# Mutating a nanobody against a deazaflavin-dependent oxidoreductase

The target is a deazaflavin-dependent oxidoreductase of the nitroreductase family.

Target sequence: MVLPKRLARFNRVATNKIARHIAGWLPWMGLVEHQGRKSGRTYRTPVNVFRAEDGFVLALTYGPDTDWVKNVLVNGGGQLITRRKTYAVSEPRLVRDESRGAMPFGVRQILKAVDVADFMYLKARRH

Starting nanobody, numbered sequentially along the chain: EVQLVESGGGVVQPGGSLRLSCVASRIDVRYRTMAWYRQTPGNQRDWLATITSDGITLYADSVKGRFTVSRDNAKNTVYLQMNSLRPEDTALYYCRDIAGNYWGQGTLVTVSS

In silico complex, binder last:
Amino acid sequence: MVLPKRLARFNRVATNKIARHIAGWLPWMGLVEHQGRKSGRTYRTPVNVFRAEDGFVLALTYGPDTDWVKNVLVNGGGQLITRRKTYAVSEPRLVRDESRGAMPFGVRQILKAVDVADFMYLKARRH
Amino acid sequence: EVQLVESGGGVVQPGGSLRLSCVASRIDVRYRTMAWYRQTPGNQRDWLATITSDGITLYADSVKGRFTVSRDNAKNTVYLQMNSLRPEDTALYYCRDIAGNYWGQGTLVTVSS
Repeated sequence: MVLPKRLARFNRVATNKIARHIAGWLPWMGLVEHQGRKSGRTYRTPVNVFRAEDGFVLALTYGPDTDWVKNVLVNGGGQLITRRKTYAVSEPRLVRDESRGAMPFGVRQILKAVDVADFMYLKARRH
Repeated sequence: EVQLVESGGGVVQPGGSLRLSCVASRIDVRYRTMAWYRQTPGNQRDWLATITSDGITLYADSVKGRFTVSRDNAKNTVYLQMNSLRPEDTALYYCRDIAGNYWGQGTLVTVSS
């Protein structure tokens, strides 16, 4: 018996949806503020954010093809609100990192279990 | 089973151009968000360019203005036109179907004097 390709694609989407539900357990939360590339409106999107060398690394729990990711790339940055502070963020870089080396101990295992290995790096400046 | 096969890599002098091809099977690139990445030894895969299912193109700052992503739906192929190549563009280049998380095997680009 051969499963329909549409059903197989649906099962993959359902798996990604489950990963999105449990990503809210990650210890670091923030809001990325970004301007819509067509609308011009300001949006605030909850993200999982972690400290990096010159700024932050965000785990892309919903993958790199979401509207907020595309908006940040087009705008060359935005603002990031985390731990009650606001940062101007710039120079977005997307990477695929199967080692998840930028993540804290324990978080790597969670992200591996839900197949999250796409990240956005941002440089940050204090206000 | 989905397959992505990259080709068009090679050796080129600085300032030169190459066009990479990614031929897909068992998916229709017309309806997929497709992306190009590159990797040097010991490093993660860096994103370069995306072409969305509705035709929007996005580029990493490091390649903006030099690289162009496109697709030919009739040939089920995604292209990366690389102009003004620099030695730091030397890498293994990968095509990716984002939603399915399918990757090609890569094609090597070497930019050297």

Structures and outcomes are computed rather than measured, with each effect drawn from a comparison of predicted interfaces.

## 1. I98S and G100D

The first mutant combines I98S and G100D in CDR3 and is predicted to be very harmful. In the starting design, binder I98 rests against target P64, and the backbone of binder G100 hydrogen-bonds to target R12. The mutant docks differently: its serine bonds to the backbone of target V74 and lies against N75, while its aspartate finds no lasting partner. Either the lost hydrophobic contact or the lost flexibility of glycine could be responsible. The starting design remains the incumbent.

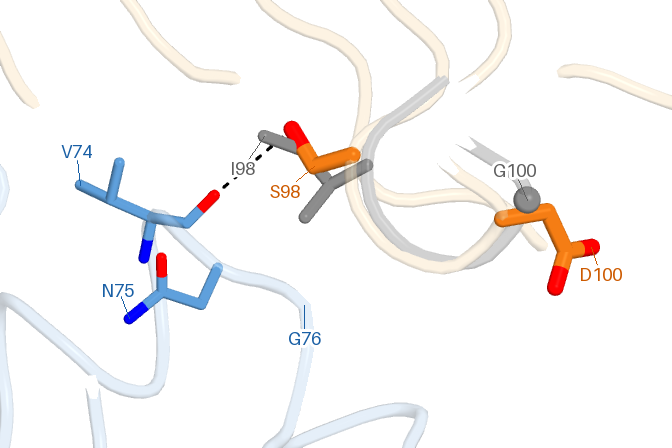
I98S and G100D near target V74, N75 and G76, with the old binder laid onto the new pose (old side chains gray, new ones orange, target residues blue). Here and below, any dashes link polar atoms that lie close in one sampled model; the text counts only contacts that most of the models share.

## 2. R96N and I98A

Pairing R96N with I98A is also predicted to be very harmful. Both chains have an arginine at position 96. The binder's, in CDR3, forms a salt bridge with target D118 but also sits close to the like charge of target R96. Asparagine removes the attraction along with the repulsion, alanine trims the side chain that meets target P64, and the nanobody can no longer be placed reliably.

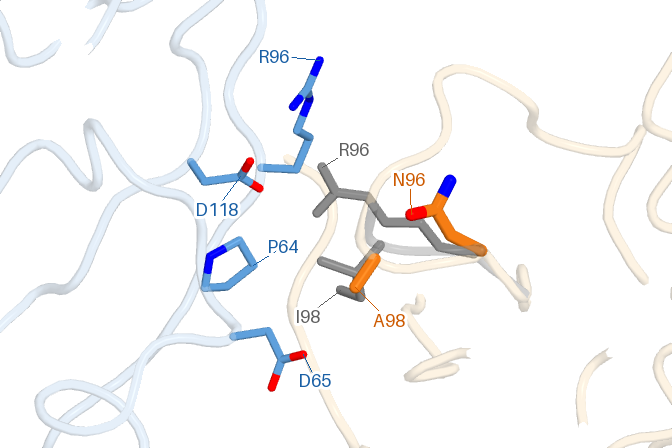
R96N and I98A laid onto the earlier pose, with target P64, D65, R96 and D118.

## 3. R32Q

R32Q, in CDR1, is predicted to be helpful, and this mutant becomes the incumbent. Neither the arginine nor the glutamine keeps a steady hold on the target, so direct contacts do not explain the gain. Shedding a positive charge may suit a target rich in basic residues, but that is conjecture.

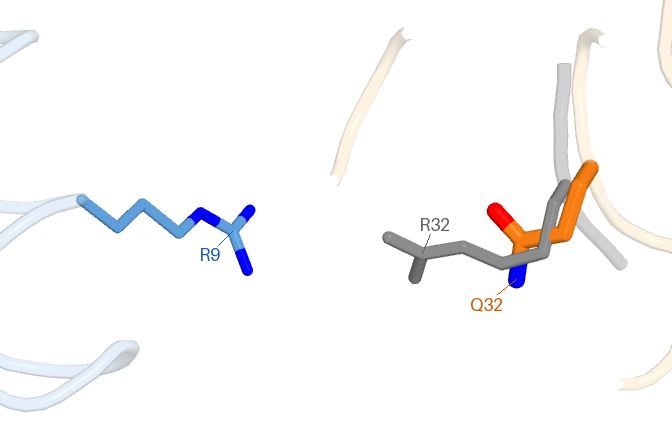
R32Q, shown with target R9.

## 4. I98L and N101E

The prediction for I98L with N101E is a severely harmful change. In the incumbent, binder I98 meets target P64 and binder N101 only grazes target R96; the mutant has no convincing binding mode. On paper both mutations are reasonable, since leucine stays hydrophobic and glutamate could pair with the target's arginine. Because they come together, this mutant cannot tell us which does the damage.

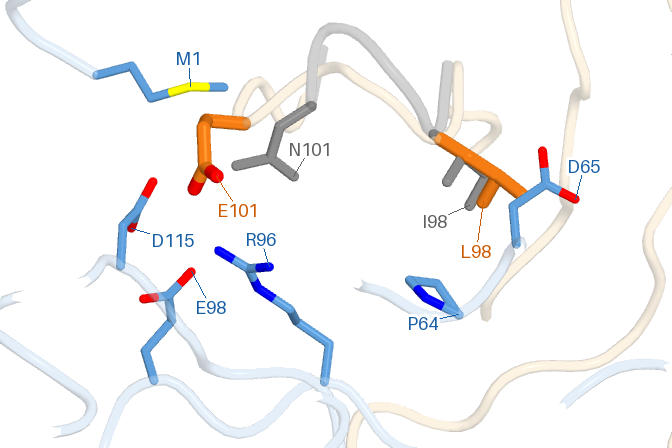
I98L and N101E superposed on the earlier pose, among target residues including P64, D65 and R96.

## 5. N101G

On its own, N101G is predicted to be highly harmful. The binder gives up only a glancing contact with target R96, yet its whole placement becomes uncertain. So small a contact hardly accounts for the loss, which suggests that the asparagine helps to shape CDR3.

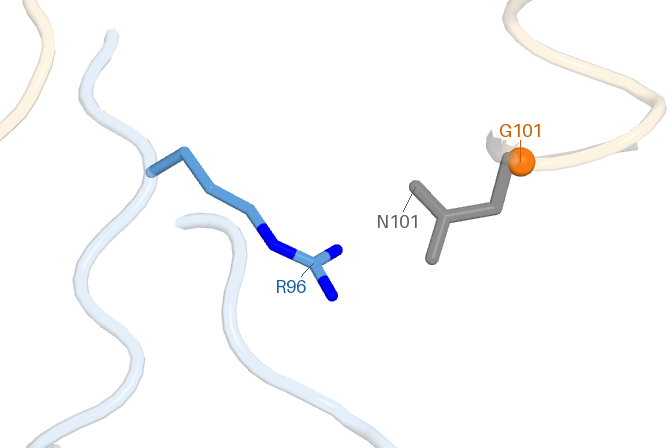
N101G laid onto the earlier pose, beside target R96.

## 6. L58V

L58V, in CDR2, is predicted to be harmful, though less so than the earlier losses. The binder's leucine lies against K70 on a target helix, whereas valine contacts L73 and V74 on that helix instead. Those are suitable hydrophobic partners, but the shorter side chain apparently gives up more at the lysine than it gains from them. The incumbent keeps its leucine.

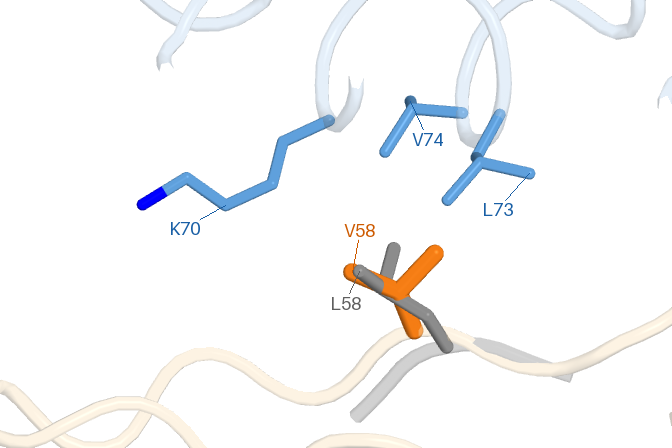
L58V with target K70, L73 and V74.

## 7. R96Q and N101W

Together, R96Q and N101W are predicted to be very harmful. Glutamine cannot replace the binder's salt bridge to target D118, and tryptophan puts a bulky ring where asparagine just brushes target R96. No dependable pose emerges, and either lost charge pairing or crowding in CDR3 could be the cause.

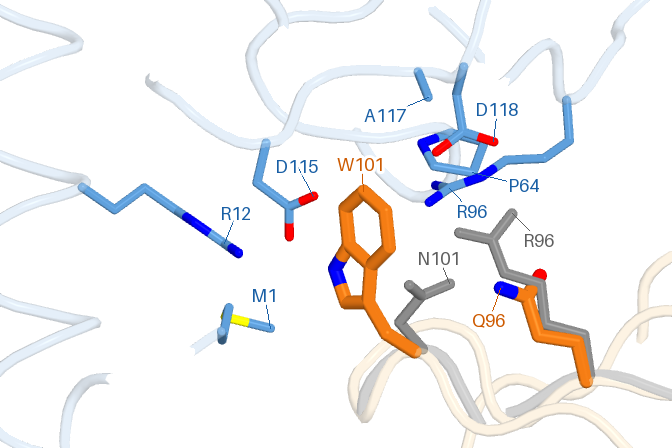
R96Q and N101W overlaid on the earlier pose, with target residues including R96, D115 and D118.

## 8. L58E and I98T

The mutant carrying L58E and I98T is predicted to be strongly harmful. Both mutations make a hydrophobic contact more polar, one at target K70 and the other at target P64. Glutamate might in principle pair with the lysine, but the docking is too uncertain to show it. Burying polar groups means stripping away their water, a cost these sites may not repay.

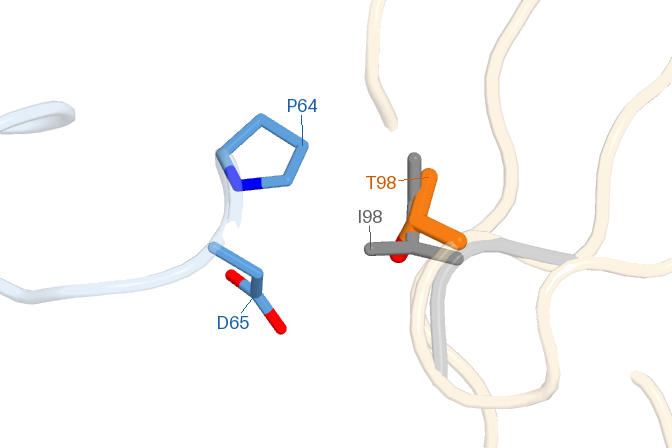
I98T laid onto the earlier pose, next to target P64 and D65.

## 9. L58T and A99I

Combining L58T with A99I is predicted to be very harmful as well. Threonine shortens the binder side chain that reaches target K70, while isoleucine adds bulk at a CDR3 position with no persistent target contact. The complex is poorly defined, and the two effects cannot be separated. The incumbent still carries only R32Q.

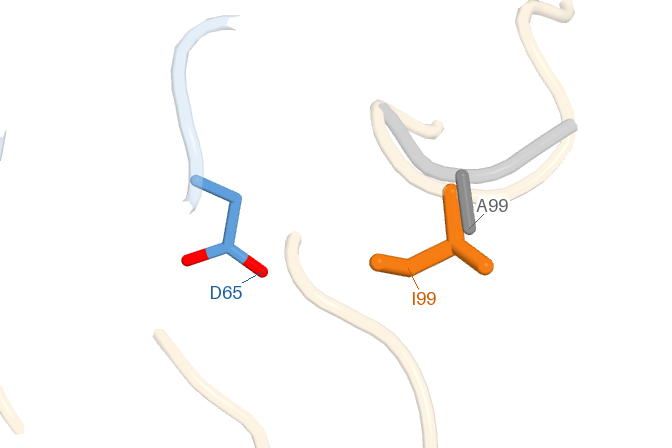
A99I superposed on the earlier pose, with target D65.

## 10. I56L and I98Y

I56L with I98Y is predicted to be helpful, and both join R32Q in the new incumbent. In CDR2, binder I56 only skims target R37, whereas L56 settles against target V74. The unchanged binder L58 also picks up target L73 on the same helix. In CDR3, the tyrosine keeps the contact with target P64 and extends it to D65.

The likely benefit is fuller coverage, with leucines on the helix's nonpolar face and a broad aromatic ring on the proline-containing loop. Neither mutation is tested alone, so the credit belongs to the pair.

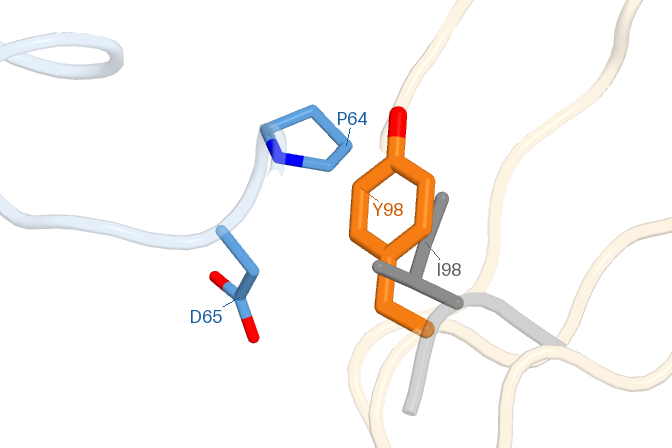
I98Y with target P64 and D65.

## 11. T33V and R96N

Against the new incumbent, T33V with R96N is predicted to be severely harmful. Binder T33, in CDR1, sits against target D65 and hydrogen-bonds to it; valine has nearly the same shape but no hydroxyl. R96N again removes the salt bridge to target D118. With both polar anchors gone, the nanobody has no well-defined position.

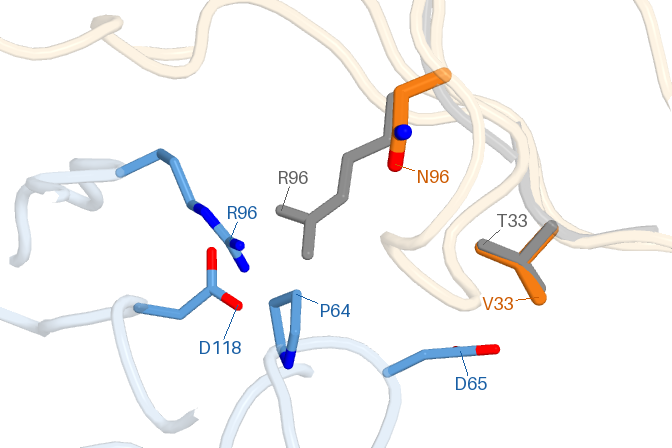
T33V and R96N laid onto the earlier pose, with target P64, D65, R96 and D118.

## 12. Y98S and A99S

The double serine mutant, Y98S and A99S, is predicted to be very harmful. The ring covering target P64 and D65 disappears and the binder shifts to another pose. Binder S98 hydrogen-bonds to the backbone of target V74 and leans on N75, as in the first mutant, while binder S99 lightly touches target N75 and G76. The new hydrogen bond seems a poor exchange for the original arrangement.

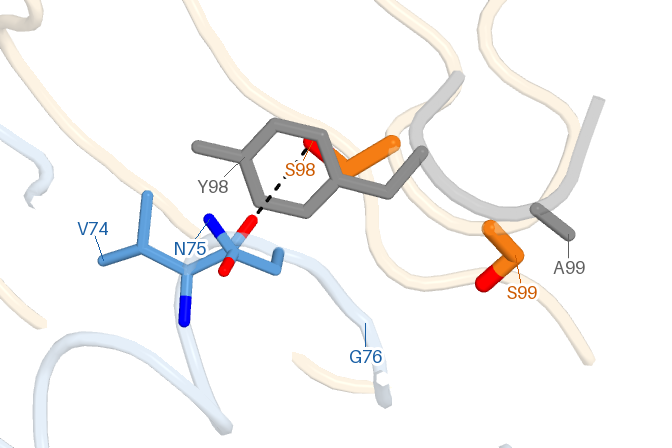
Y98S and A99S near target V74, N75 and G76, with the old binder laid onto the new pose.

## 13. T52Y and D54S

In CDR2, T52Y plus D54S is predicted to be highly harmful. The incumbent's T52 scarcely reaches target K70, while its D54 forms a salt bridge with target K38. Serine gives up that charge pair, and tyrosine may be too large for the threonine's place. Without a trustworthy pose for the mutant, both explanations stay open.

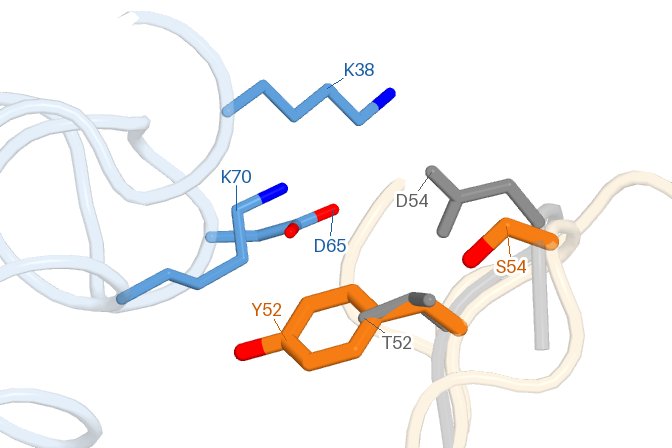
T52Y and D54S overlaid on the earlier pose, with target K38, D65 and K70.

## 14. R96H

The single mutation R96H is predicted to be very harmful. Histidine is shorter than arginine and mostly neutral, so it is unlikely to sustain the salt bridge to target D118, and the docking becomes unreliable. This isolates a position previously changed only in pairs. Binder R96 appears to be worth more than any repulsion from target R96 costs, which also fits the asparagine and glutamine mutants.

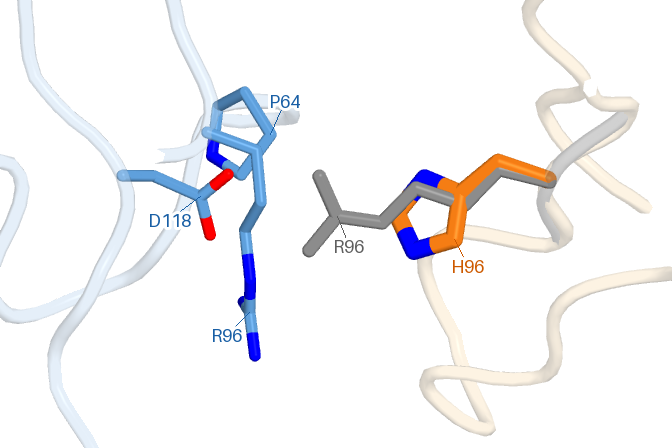
R96H laid onto the earlier pose, with target P64, R96 and D118.

## 15. T33Y

For T33Y, the predicted effect is strongly harmful. The binder's threonine no longer anchors target D65, and the nanobody adopts a different pose in which the tyrosine lies along target L94, V95 and R96 and hydrogen-bonds to D118. Those contacts look attractive, but in the incumbent that surface is already served by the binder's framework and its R96. The ring probably cannot fit where the threonine does.

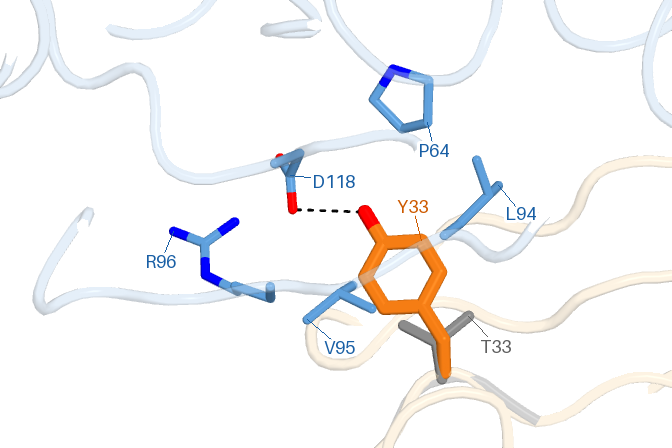
T33Y with target P64, L94, V95, R96 and D118, the old binder superposed on the new pose.

## 16. N101L

N101L is predicted to be very harmful. Leucine is close to asparagine in size but lacks its hydrogen-bonding amide, and the mutant finds no clear seat on the target. The faint original contact with target R96 again explains little. With glycine also failing here, the amide itself may matter, perhaps within the binder's own loop.

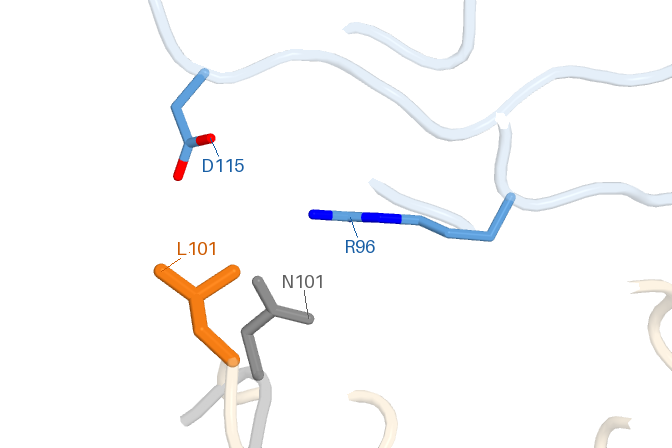
N101L laid onto the earlier pose, near target R96 and D115.

## 17. N101E

Taken alone, N101E is predicted to be severely harmful. An acid near target R96 might be expected to turn a marginal contact into a salt bridge, but no credible complex results. Polarity alone is evidently not enough, and the length or neutrality of asparagine may count too. This mutation could account for the loss in the fourth mutant, leaving the effect of I98L unknown.

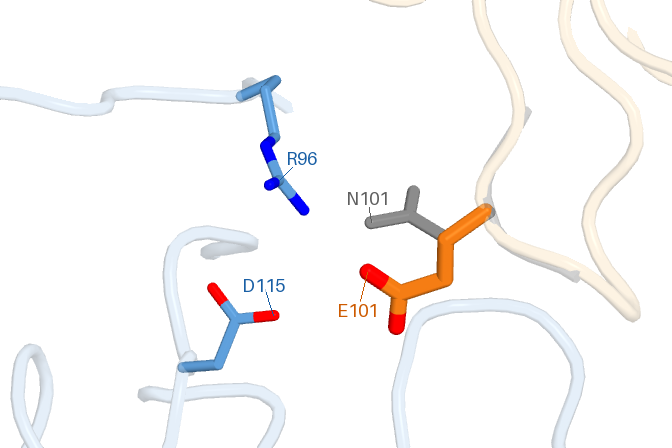
N101E superposed on the earlier pose, near target R96 and D115.

## 18. Y98A

Y98A is predicted to be very harmful. A methyl group cannot cover target P64 and D65 as the ring does, and the binder moves so that A98 meets target N75. Both mutants with serine here move toward that same residue, which suggests that a large side chain at binder position 98 helps hold the pose.

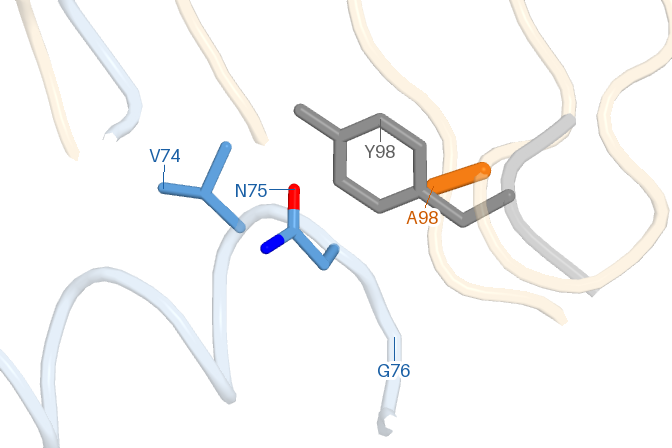
Y98A near target V74, N75 and G76, with the old binder laid onto the new pose.

## The final design and what the target favors

The best design is the tenth mutant, which carries R32Q, I56L and I98Y. It is predicted to be far better than the start, with a confidently modelled interface.

Final sequence: EVQLVESGGGVVQPGGSLRLSCVASRIDVRYQTMAWYRQTPGNQRDWLATITSDGLTLYADSVKGRFTVSRDNAKNTVYLQMNSLRPEDTALYYCRDYAGNYWGQGTLVTVSS

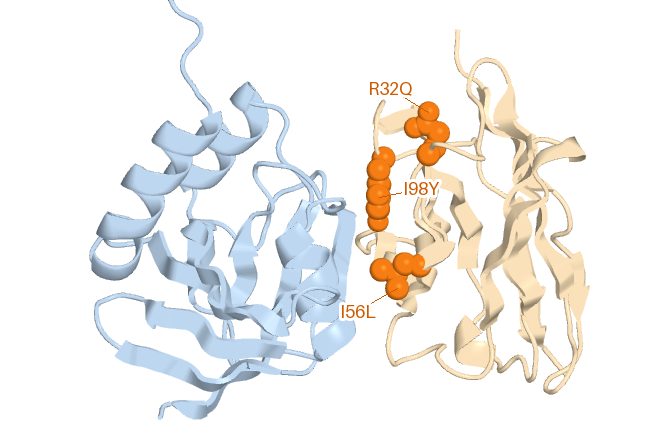
The whole final complex, with the target pale blue, the binder pale orange and the side chains that differ from the start as orange spheres.

Much of the modelled interface comes from the nanobody's framework, which lies along a target strand. Binder R45 and W47 make backbone-to-backbone hydrogen bonds with target R96 and L94, respectively. Binder Y37 and W103 rest against target R96, binder Q44 against target V95 and D97, and binder W47 against target L73 and L94. None of these is mutated, so their tolerance is untested. The starting hydrogen bonds from binder G100 and Y102 to target R12 are not among the final contacts.

Around that framework, the predictions favor a large side chain at binder position 98, tyrosine in the best design, over target P64 and D65. They favor leucines at binder positions 56 and 58 against the target helix bearing K70, L73 and V74. The polar anchors to keep are binder R96 for target D118, the small hydroxyl-bearing binder T33 for target D65 and, on less direct evidence, binder D54 for target K38. Glutamine is preferred to arginine at binder position 32, and asparagine to every replacement tried at 101, although contacts explain neither preference.

On the binder, the predictions argue against shrinking position 98, shortening 58, enlarging 33 or removing the charge at 96. They also counsel caution about new contacts that come with a shifted pose, since every such mutant here fares far worse than its incumbent.